Biochemist: The target is an HTH gntR-type domain-containing protein from Alphaproteobacteria, possibly just one domain of it.

Target sequence: MMSDIEQPSRENDKGVGPVARDSLTGLVYNNLRQALMEGRFWPGHRFKIRELAAAMNVSETPIREALMQLVRGRALEMQAGKSIIVAHMTAKQYIELRTVRLFLEGLAAEHATTRISEADIDRIEVVHEELIRAEQEGRWPDAVRANWQFHRGLYDASKLPEVLAILDDIWMRNGPLLNFHYPDAPPTYPKEHQHLAVLKYLRQRRPDKVRESIQADMMEGGQNLVRLLEKSGGTRFMPQRAE

Starting design, a 94-residue minibinder: MRSREEYDRELREYLADLGLDPDFIDEALPPLVEAFGGDLEEVLIFVKAFAEFMRRYRRDNPDEEFVEYAERLLRELIRLFLRVRERREERRRR

Here is the predicted structure of the unmutated complex.
Amino acid sequence: MMSDIEQPSRENDKGVGPVARDSLTGLVYNNLRQALMEGRFWPGHRFKIRELAAAMNVSETPIREALMQLVRGRALEMQAGKSIIVAHMTAKQYIELRTVRLFLEGLAAEHATTRISEADIDRIEVVHEELIRAEQEGRWPDAVRANWQFHRGLYDASKLPEVLAILDDIWMRNGPLLNFHYPDAPPTYPKEHQHLAVLKYLRQRRPDKVRESIQADMMEGGQNLVRLLEKSGGTRFMPQRAE
Amino acid sequence: MRSREEYDRELREYLADLGLDPDFIDEALPPLVEAFGGDLEEVLIFVKAFAEFMRRYRRDNPDEEFVEYAERLLRELIRLFLRVRERREERRRR
Repeated sequence: MMSDIEQPSRENDKGVGPVARDSLTGLVYNNLRQALMEGRFWPGHRFKIRELAAAMNVSETPIREALMQLVRGRALEMQAGKSIIVAHMTAKQYIELRTVRLFLEGLAAEHATTRISEADIDRIEVVHEELIRAEQEGRWPDAVRANWQFHRGLYDASKLPEVLAILDDIWMRNGPLLNFHYPDAPPTYPKEHQHLAVLKYLRQRRPDKVRESIQADMMEGGQNLVRLLEKSGGTRFMPQRAE
Repeated sequence: MRSREEYDRELREYLADLGLDPDFIDEALPPLVEAFGGDLEEVLIFVKAFAEFMRRYRRDNPDEEFVEYAERLLRELIRLFLRVRERREERRRR
């Protein structure tokens, strides 16, 4: 029987209330956040609100609201004339952000090591294999996305919700930068890819070694990007690719 | 479980063991606790990890500025956590 009674507070259309606008804005926000973290936009990419609204099949209002939340979070910038772009980053800002990432991603990786299931280790191993395949096949956007999915799949097991919230915020800014690795500045490692060390030490349940390997991944794998940023002075002075 | 006083003592010990200024520690702890929504166990996890990270940093960077750097980094982290928390609460109210 339908004895499950909701709050009877509404008038028209009997038993239903209005769909909350903040729920639609929240869905748009989460979609854009995911896209930023996965590197689907380059620094300097200009958002066209009408096109985004059409693509997401919503009105312009929730789009504008979500974009403004991202501007307040500094993943996006508002320019003169009210254009909204993916934020640029200087070499200095990237290096400062990397220090915060070394600490927080290291902490998350450490805590994840004793909590992550074998099934989830297998899953991120498949993600790493896709990263390598995408690189070999020149599918640069897929490579950037797979790299994020590898890291986030690990950190999800940490059970540190405040740390994860800040890491999402940080990665919305970091993700777009990774596009500059390809094709001419791919991640390089003195030995094997540090993701392989991460996977090995996860299976051995060695939290200190997993932390060290994640931190080495950032230092070694990101070296070419740091060089590009230092040479140019930041993403604002680098050629922007077409959309 | 630990009392509030026991948490405060442990938090201060971890930070003091890094050599941080007692006046700085007094200044930093309240907003750090606020940043974690009052969850003292999470604050302790964070502070322990911060202390270990800074000890490794000192070993790898044996120059003079360790205490100043540690205080600056902790202040920046607190600011970041509070900003993220504020934005989440703002979204929830809308």

How does the binder sit?

Structural biologist: All structures and binding effects here are computed, not measured. Binder helices 3 and 4 make most of the contacts. Phe46, Ala49, Phe50, Phe53 and Leu77 gather around the target's Phe103. Further along helix 4, Phe81 and Val84 meet target Ile166, and arginines pair with target Glu162 and Asp169.

Biochemist: Start with Arg94→Gln, at the binder's C-terminus.

Structural biologist: It is predicted to strengthen binding and becomes the baseline, the design to beat. Arginine only grazes target Asp22, and the neutral glutamine grazes Asp22 and Gln69. Such faint contacts don't explain the gain.

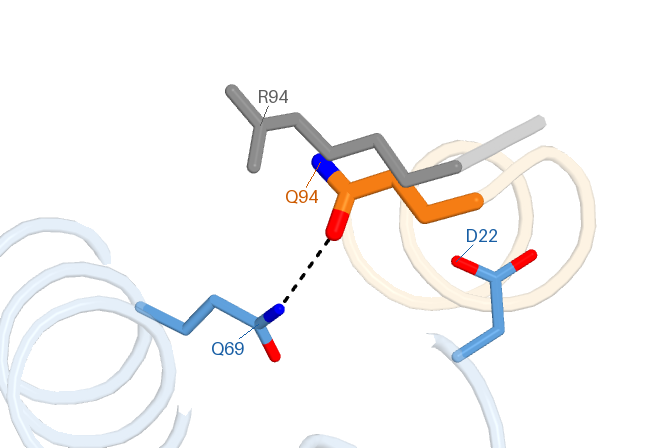
Arg94→Gln near target Asp22 and Gln69, with the old side chain gray, the new one orange and target residues blue. Each close-up shows one of several predicted models, with close polar atoms joined by dashes; the text counts only contacts that most of the models share.

Biochemist: What about Phe50→Tyr in helix 3?

Structural biologist: That candidate scores below the baseline, so Phe50 stays. Either ring rests on target Phe103, but the added hydroxyl may suit this nonpolar patch poorly. Elsewhere, binder Arg85 loses its salt bridge to target Glu162.

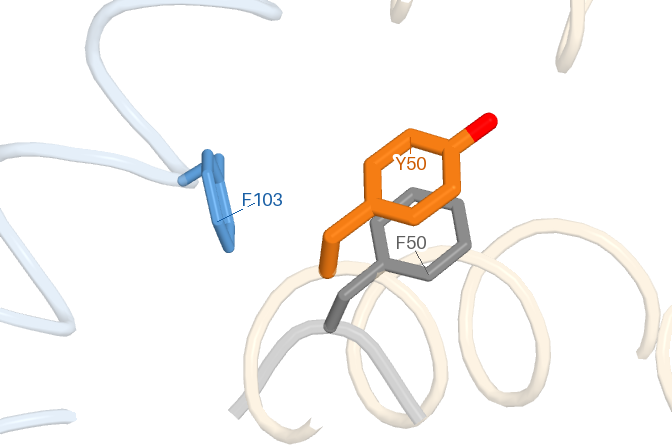
Phe50→Tyr beside target Phe103.

Biochemist: And Phe36→Thr in helix 2, with Leu80→Phe in helix 4?

Structural biologist: Predicted affinity decreases, and neither is kept. Threonine gives up Phe36's packing on target Glu162. Phe80 keeps leucine's contact with target Ile166 and adds Val100 and Ile170, yet the pair gains nothing from that wider reach. Either replacement could be responsible.

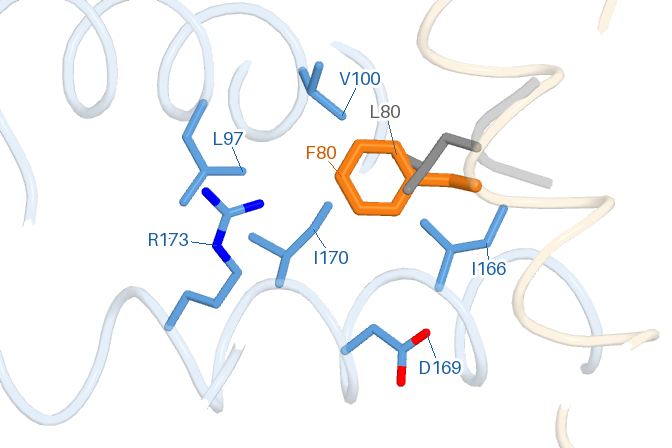
Leu80→Phe among target Val100, Ile166 and Ile170.

Biochemist: How does Glu42→Ile fare in helix 3?

Structural biologist: It scores above the baseline and is carried forward. Glutamate skims target Leu160, Pro161 and Glu162, whereas isoleucine settles against Leu160. A nonpolar side chain probably suits that neighbor, and it also removes a negative charge near Glu162.

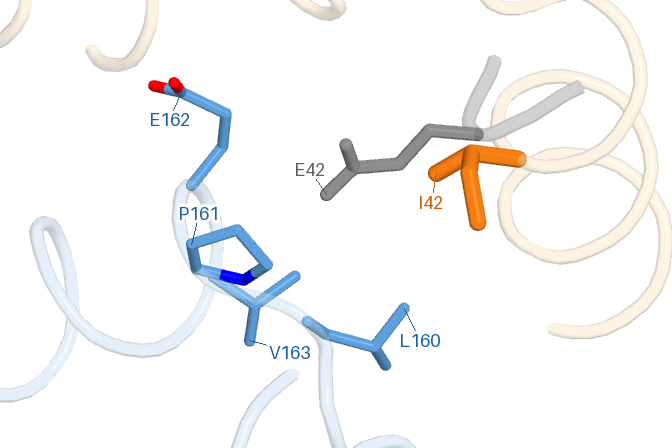
Glu42→Ile beside target Leu160, Pro161, Glu162 and Val163.

Biochemist: What does Arg88→Asn do in helix 4?

Structural biologist: It is predicted to weaken binding sharply, so arginine remains. Arg88 forms a salt bridge with target Glu162 and lies against Ala165. Asparagine holds neither contact, presumably because it is short and uncharged.

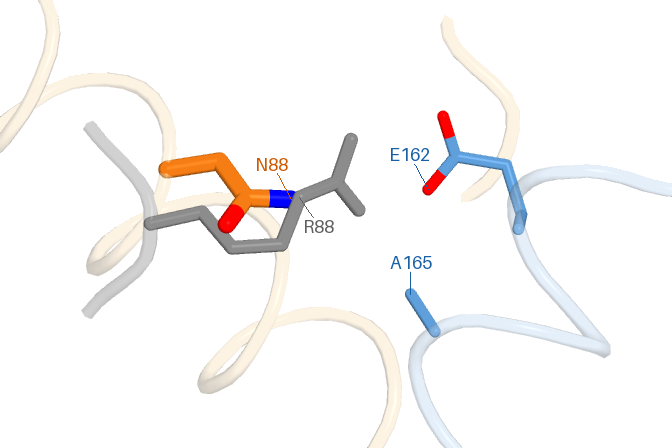
Arg88→Asn near target Glu162 and Ala165.

Biochemist: And Leu80→Ile, on the same helix?

Structural biologist: It scores far below the baseline and is dropped. Leucine packs against target Ile166, but with isoleucine the binder can't be placed reliably, so there are no new contacts to compare. The two are isomers, which suggests that shape matters: isoleucine branches closer to the backbone.

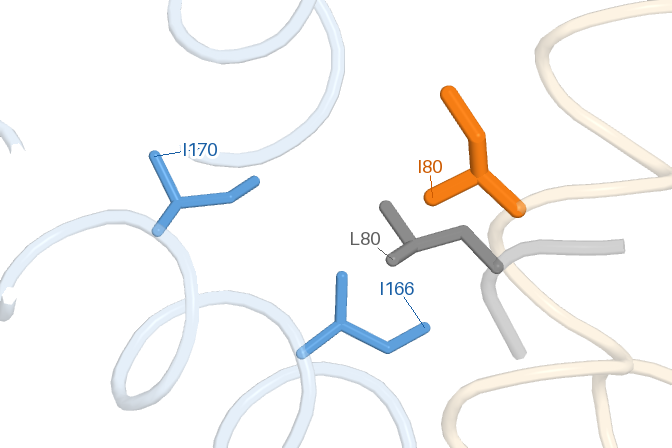
Leu80→Ile with target Ile166 and Ile170.

Biochemist: What happens with Arg56→Ile in helix 3?

Structural biologist: Predicted affinity decreases, and Arg56 stays. It lies against target Arg211 despite their shared positive charge, while isoleucine hardly reaches that residue. Arginines can stack through their flat guanidinium groups, and such packing may outweigh the repulsion.

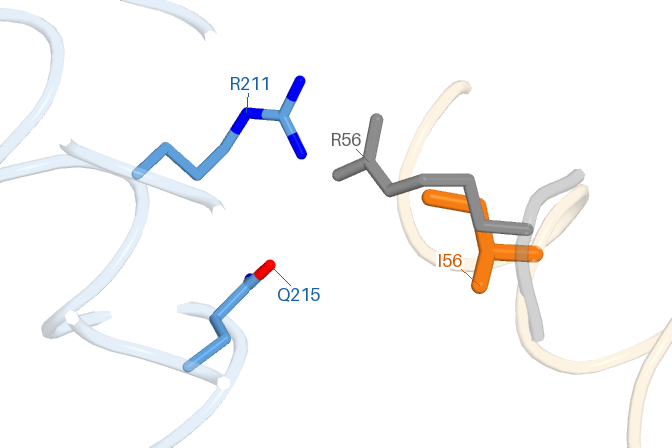
Arg56→Ile near target Arg211 and Gln215.

Biochemist: Take Ile42→Val together with Phe81→Ala, in helices 3 and 4.

Structural biologist: Predicted affinity increases, and both enter the baseline alongside Gln94. Valine lets go of target Leu160. Of Phe81's contacts with target Leu104, Glu162, Val163 and Ile166, alanine retains only Ile166. Meanwhile, binder Tyr69 and Arg87 gain hydrogen bonds to target Thr99 and Tyr29, though Arg85 and Arg91 lose polar contacts. Less bulk may let the helices seat differently, but neither replacement can be credited alone.

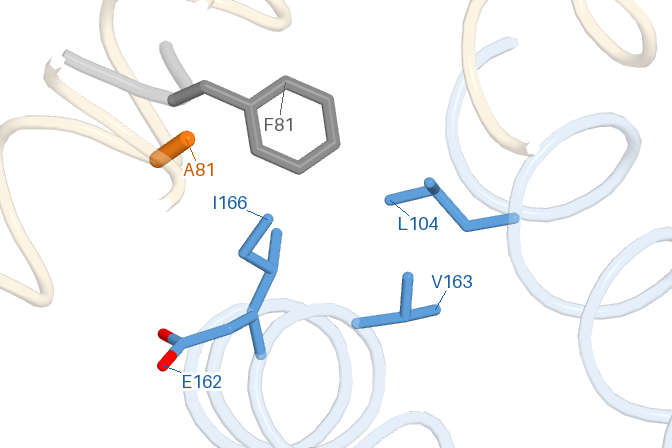
Phe81→Ala beside target Leu104, Glu162, Val163 and Ile166.

Biochemist: What about Ile78→Val in helix 4?

Structural biologist: It scores about level with the baseline, which stands. Neither side chain has a lasting contact with the target, so removing one carbon leaves the interface much as it is.

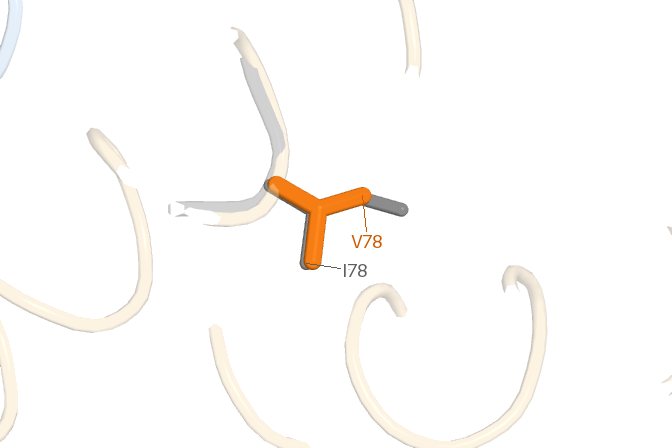
Ile78→Val, with no target residue close enough to be drawn.

Biochemist: And Ile45→Thr with Arg56→Glu, both in helix 3?

Structural biologist: The pair is predicted to weaken binding and is set aside. Ile45 packs on target His111, which the smaller, polar threonine only brushes. Glu56 trades arginine's packing on target Arg211 for a salt bridge. That pairing of opposite charges doesn't lift the candidate, though the loss could come from either position.

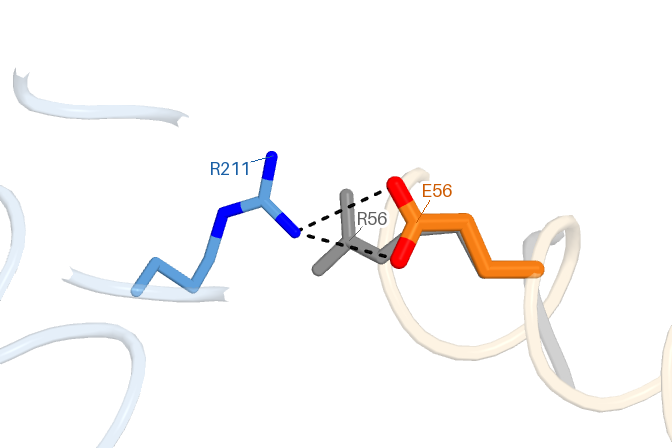
Arg56→Glu beside target Arg211.

Biochemist: How does Phe46→Tyr do on that helix?

Structural biologist: It scores below the baseline, so phenylalanine stays. Tyrosine keeps the contact with target Phe103 and adds Leu104, while binder Ile45 slips off target His111. As at position 50, a hydroxyl among nonpolar residues may cost more than it brings.

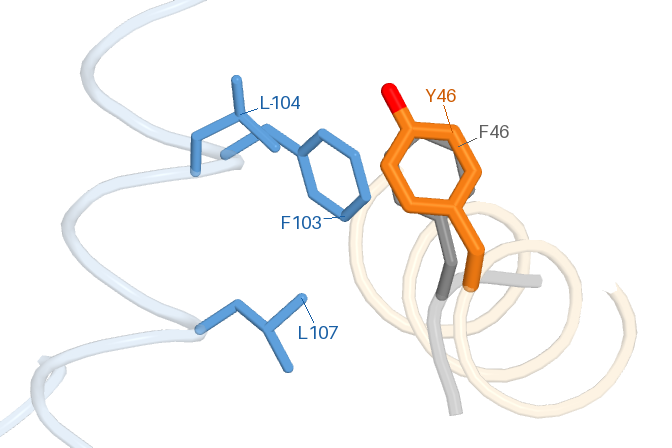
Phe46→Tyr beside target Phe103, Leu104 and Leu107.

Biochemist: What does Arg88→Tyr give?

Structural biologist: Predicted affinity decreases steeply, and the baseline is unchanged. The salt bridge to target Glu162 disappears, and tyrosine finds no stable partner. Both a small and a large neutral residue fare badly here, which points to arginine's charge and reach.

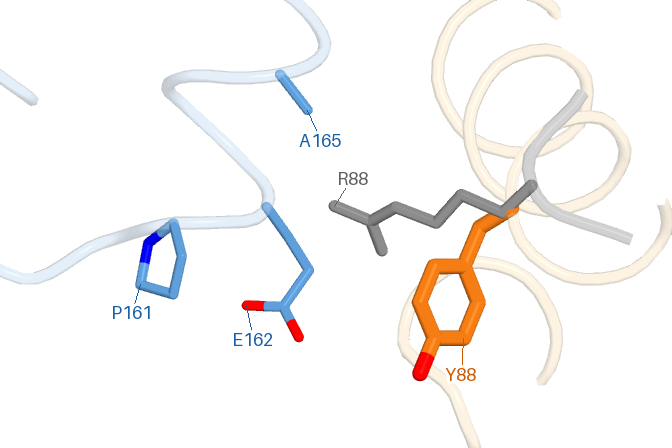
Arg88→Tyr near target Pro161, Glu162 and Ala165.

Biochemist: And Glu90→Gln, late in helix 4?

Structural biologist: Predicted affinity is essentially unchanged, and it isn't adopted. Glu90 pairs with target Arg72 in the starting design but has no persistent contact in this baseline, and glutamine has none either. Binder Tyr69 loses its hydrogen bond to target Thr99 without evident cost.

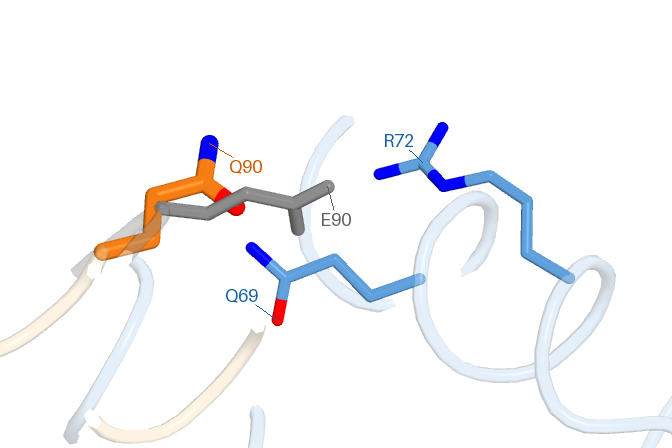
Glu90→Gln near target Gln69 and Arg72.

Biochemist: What about Ala49→Ile in helix 3, combined with Leu80→Ile?

Structural biologist: Together they are predicted to weaken binding greatly, and both are discarded. Ile49 keeps alanine's contacts with target Phe103 and Leu107 and reaches Arg211, which binder Arg56 stops packing against. Leu80 rests on target Ile170 in this baseline, whereas Ile80 only skims Val100. Leu80→Ile scores poorly alone too, so we can't conclude that position 49 must be small.

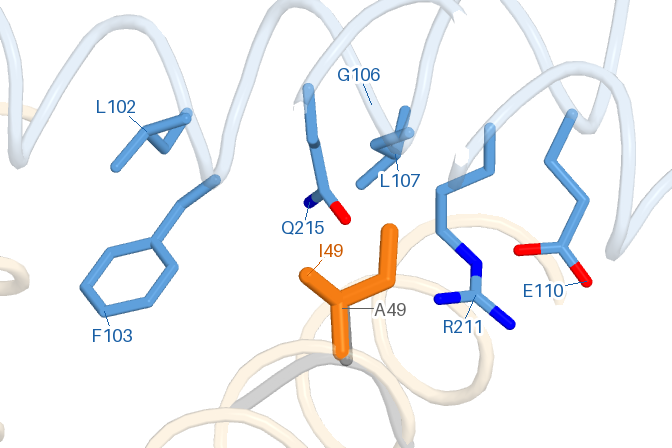
Ala49→Ile near target Phe103, Leu107 and Arg211, with the old binder laid onto the new pose.

Biochemist: And Asp39→Asn in a loop, with Tyr69→Phe in helix 4?

Structural biologist: That candidate scores about the same as the baseline and isn't taken forward. Neither residue at 39 engages the target consistently. Phe69 still packs on target Thr99 but lacks the hydroxyl for tyrosine's hydrogen bond, which again looks dispensable.

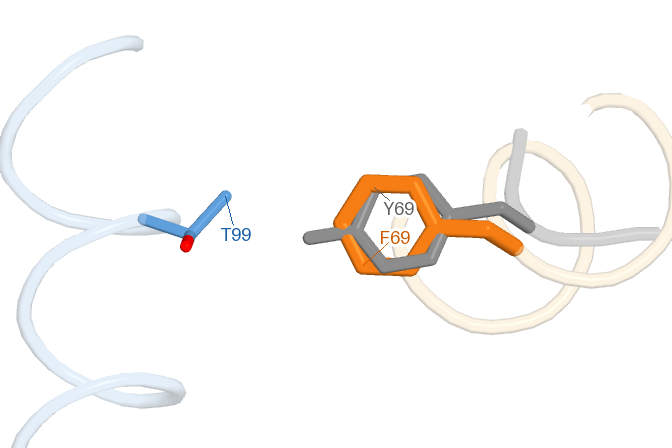
Tyr69→Phe beside target Thr99.

Biochemist: How does Gln94→Val compare?

Structural biologist: It is predicted to leave binding much as it is, so Gln94 remains. Both residues merely brush target Asp22, and this terminal position seems to accept either a polar or a nonpolar neutral side chain.

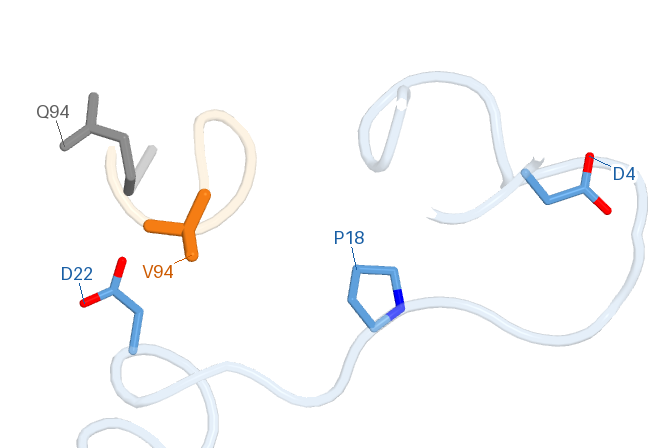
Gln94→Val near target Asp4, Pro18 and Asp22.

Biochemist: What about Glu90→Ser?

Structural biologist: Predicted affinity holds about steady, and the baseline keeps Glu90. Serine, like glutamate, makes no sustained target contact. Taken with the glutamine result, this suggests that neither charge nor length matters much here.

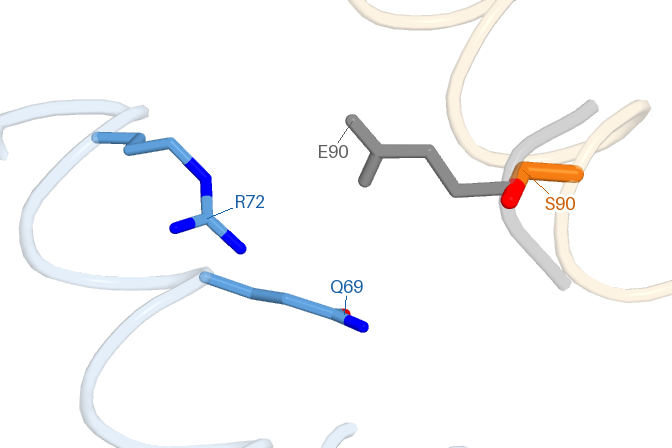
Glu90→Ser near target Gln69 and Arg72.

Biochemist: And Arg56→Trp?

Structural biologist: It scores far below the baseline and is not kept. Tryptophan loses the packing on target Arg211 and only grazes Gln215. Every candidate that replaces Arg56 loses that packing and scores lower, so arginine's long, flexible shape may be what fits.

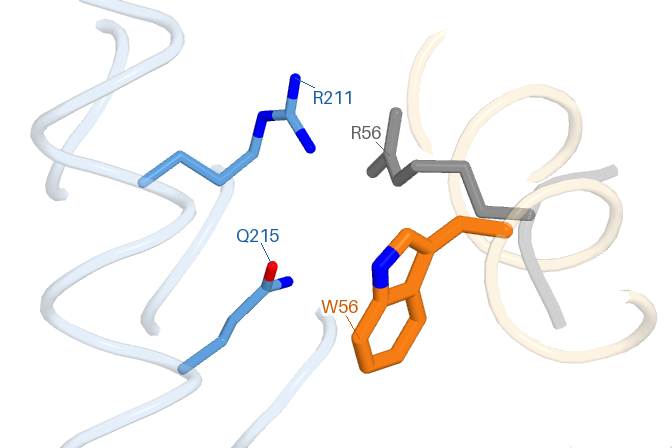
Arg56→Trp near target Arg211 and Gln215.

Biochemist: Which design comes out best overall?

Structural biologist: The one carrying Glu42→Val, Phe81→Ala and Arg94→Gln. It scores far above the starting design, and its interface is predicted with confidence.

Final sequence: MRSREEYDRELREYLADLGLDPDFIDEALPPLVEAFGGDLEVVLIFVKAFAEFMRRYRRDNPDEEFVEYAERLLRELIRLALRVRERREERRRQ

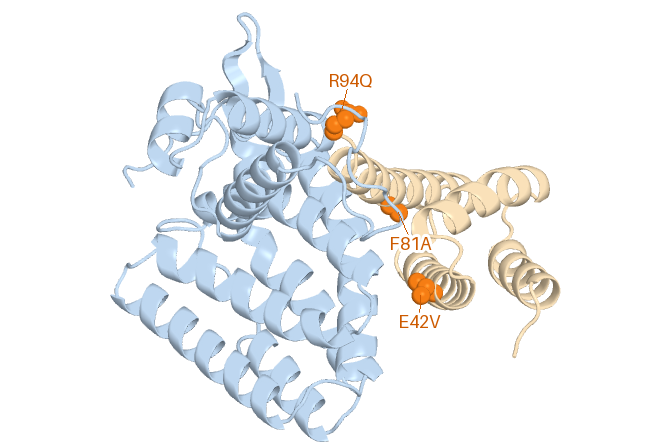
The whole final complex, with the target pale blue, the binder pale orange and side chains that differ from the start as orange spheres.

Biochemist: So what does this target want from a binder?

Structural biologist: The predictions favor a nonpolar cluster around target Phe103, with phenylalanine rather than tyrosine at binder positions 46 and 50. Ala49, Phe53 and Leu77 complete it, though none is varied alone. On helix 4, they favor leucine at 80 by target Ile166 and Ile170, with Ala81 and Val84 alongside. They also favor two arginines: Arg88 to pair with target Glu162, and Arg56 to lie against target Arg211. Position 42 does better nonpolar than acidic, and alanine at 81 is supported only in combination with Val42.

Positions 78 and 90 tolerate the replacements tried, and 94 takes glutamine or valine. The things to avoid are isoleucine at 80, hydroxyls on the rings at 46 and 50, neutral residues at 88, and replacing Arg56 simply because it faces a like charge.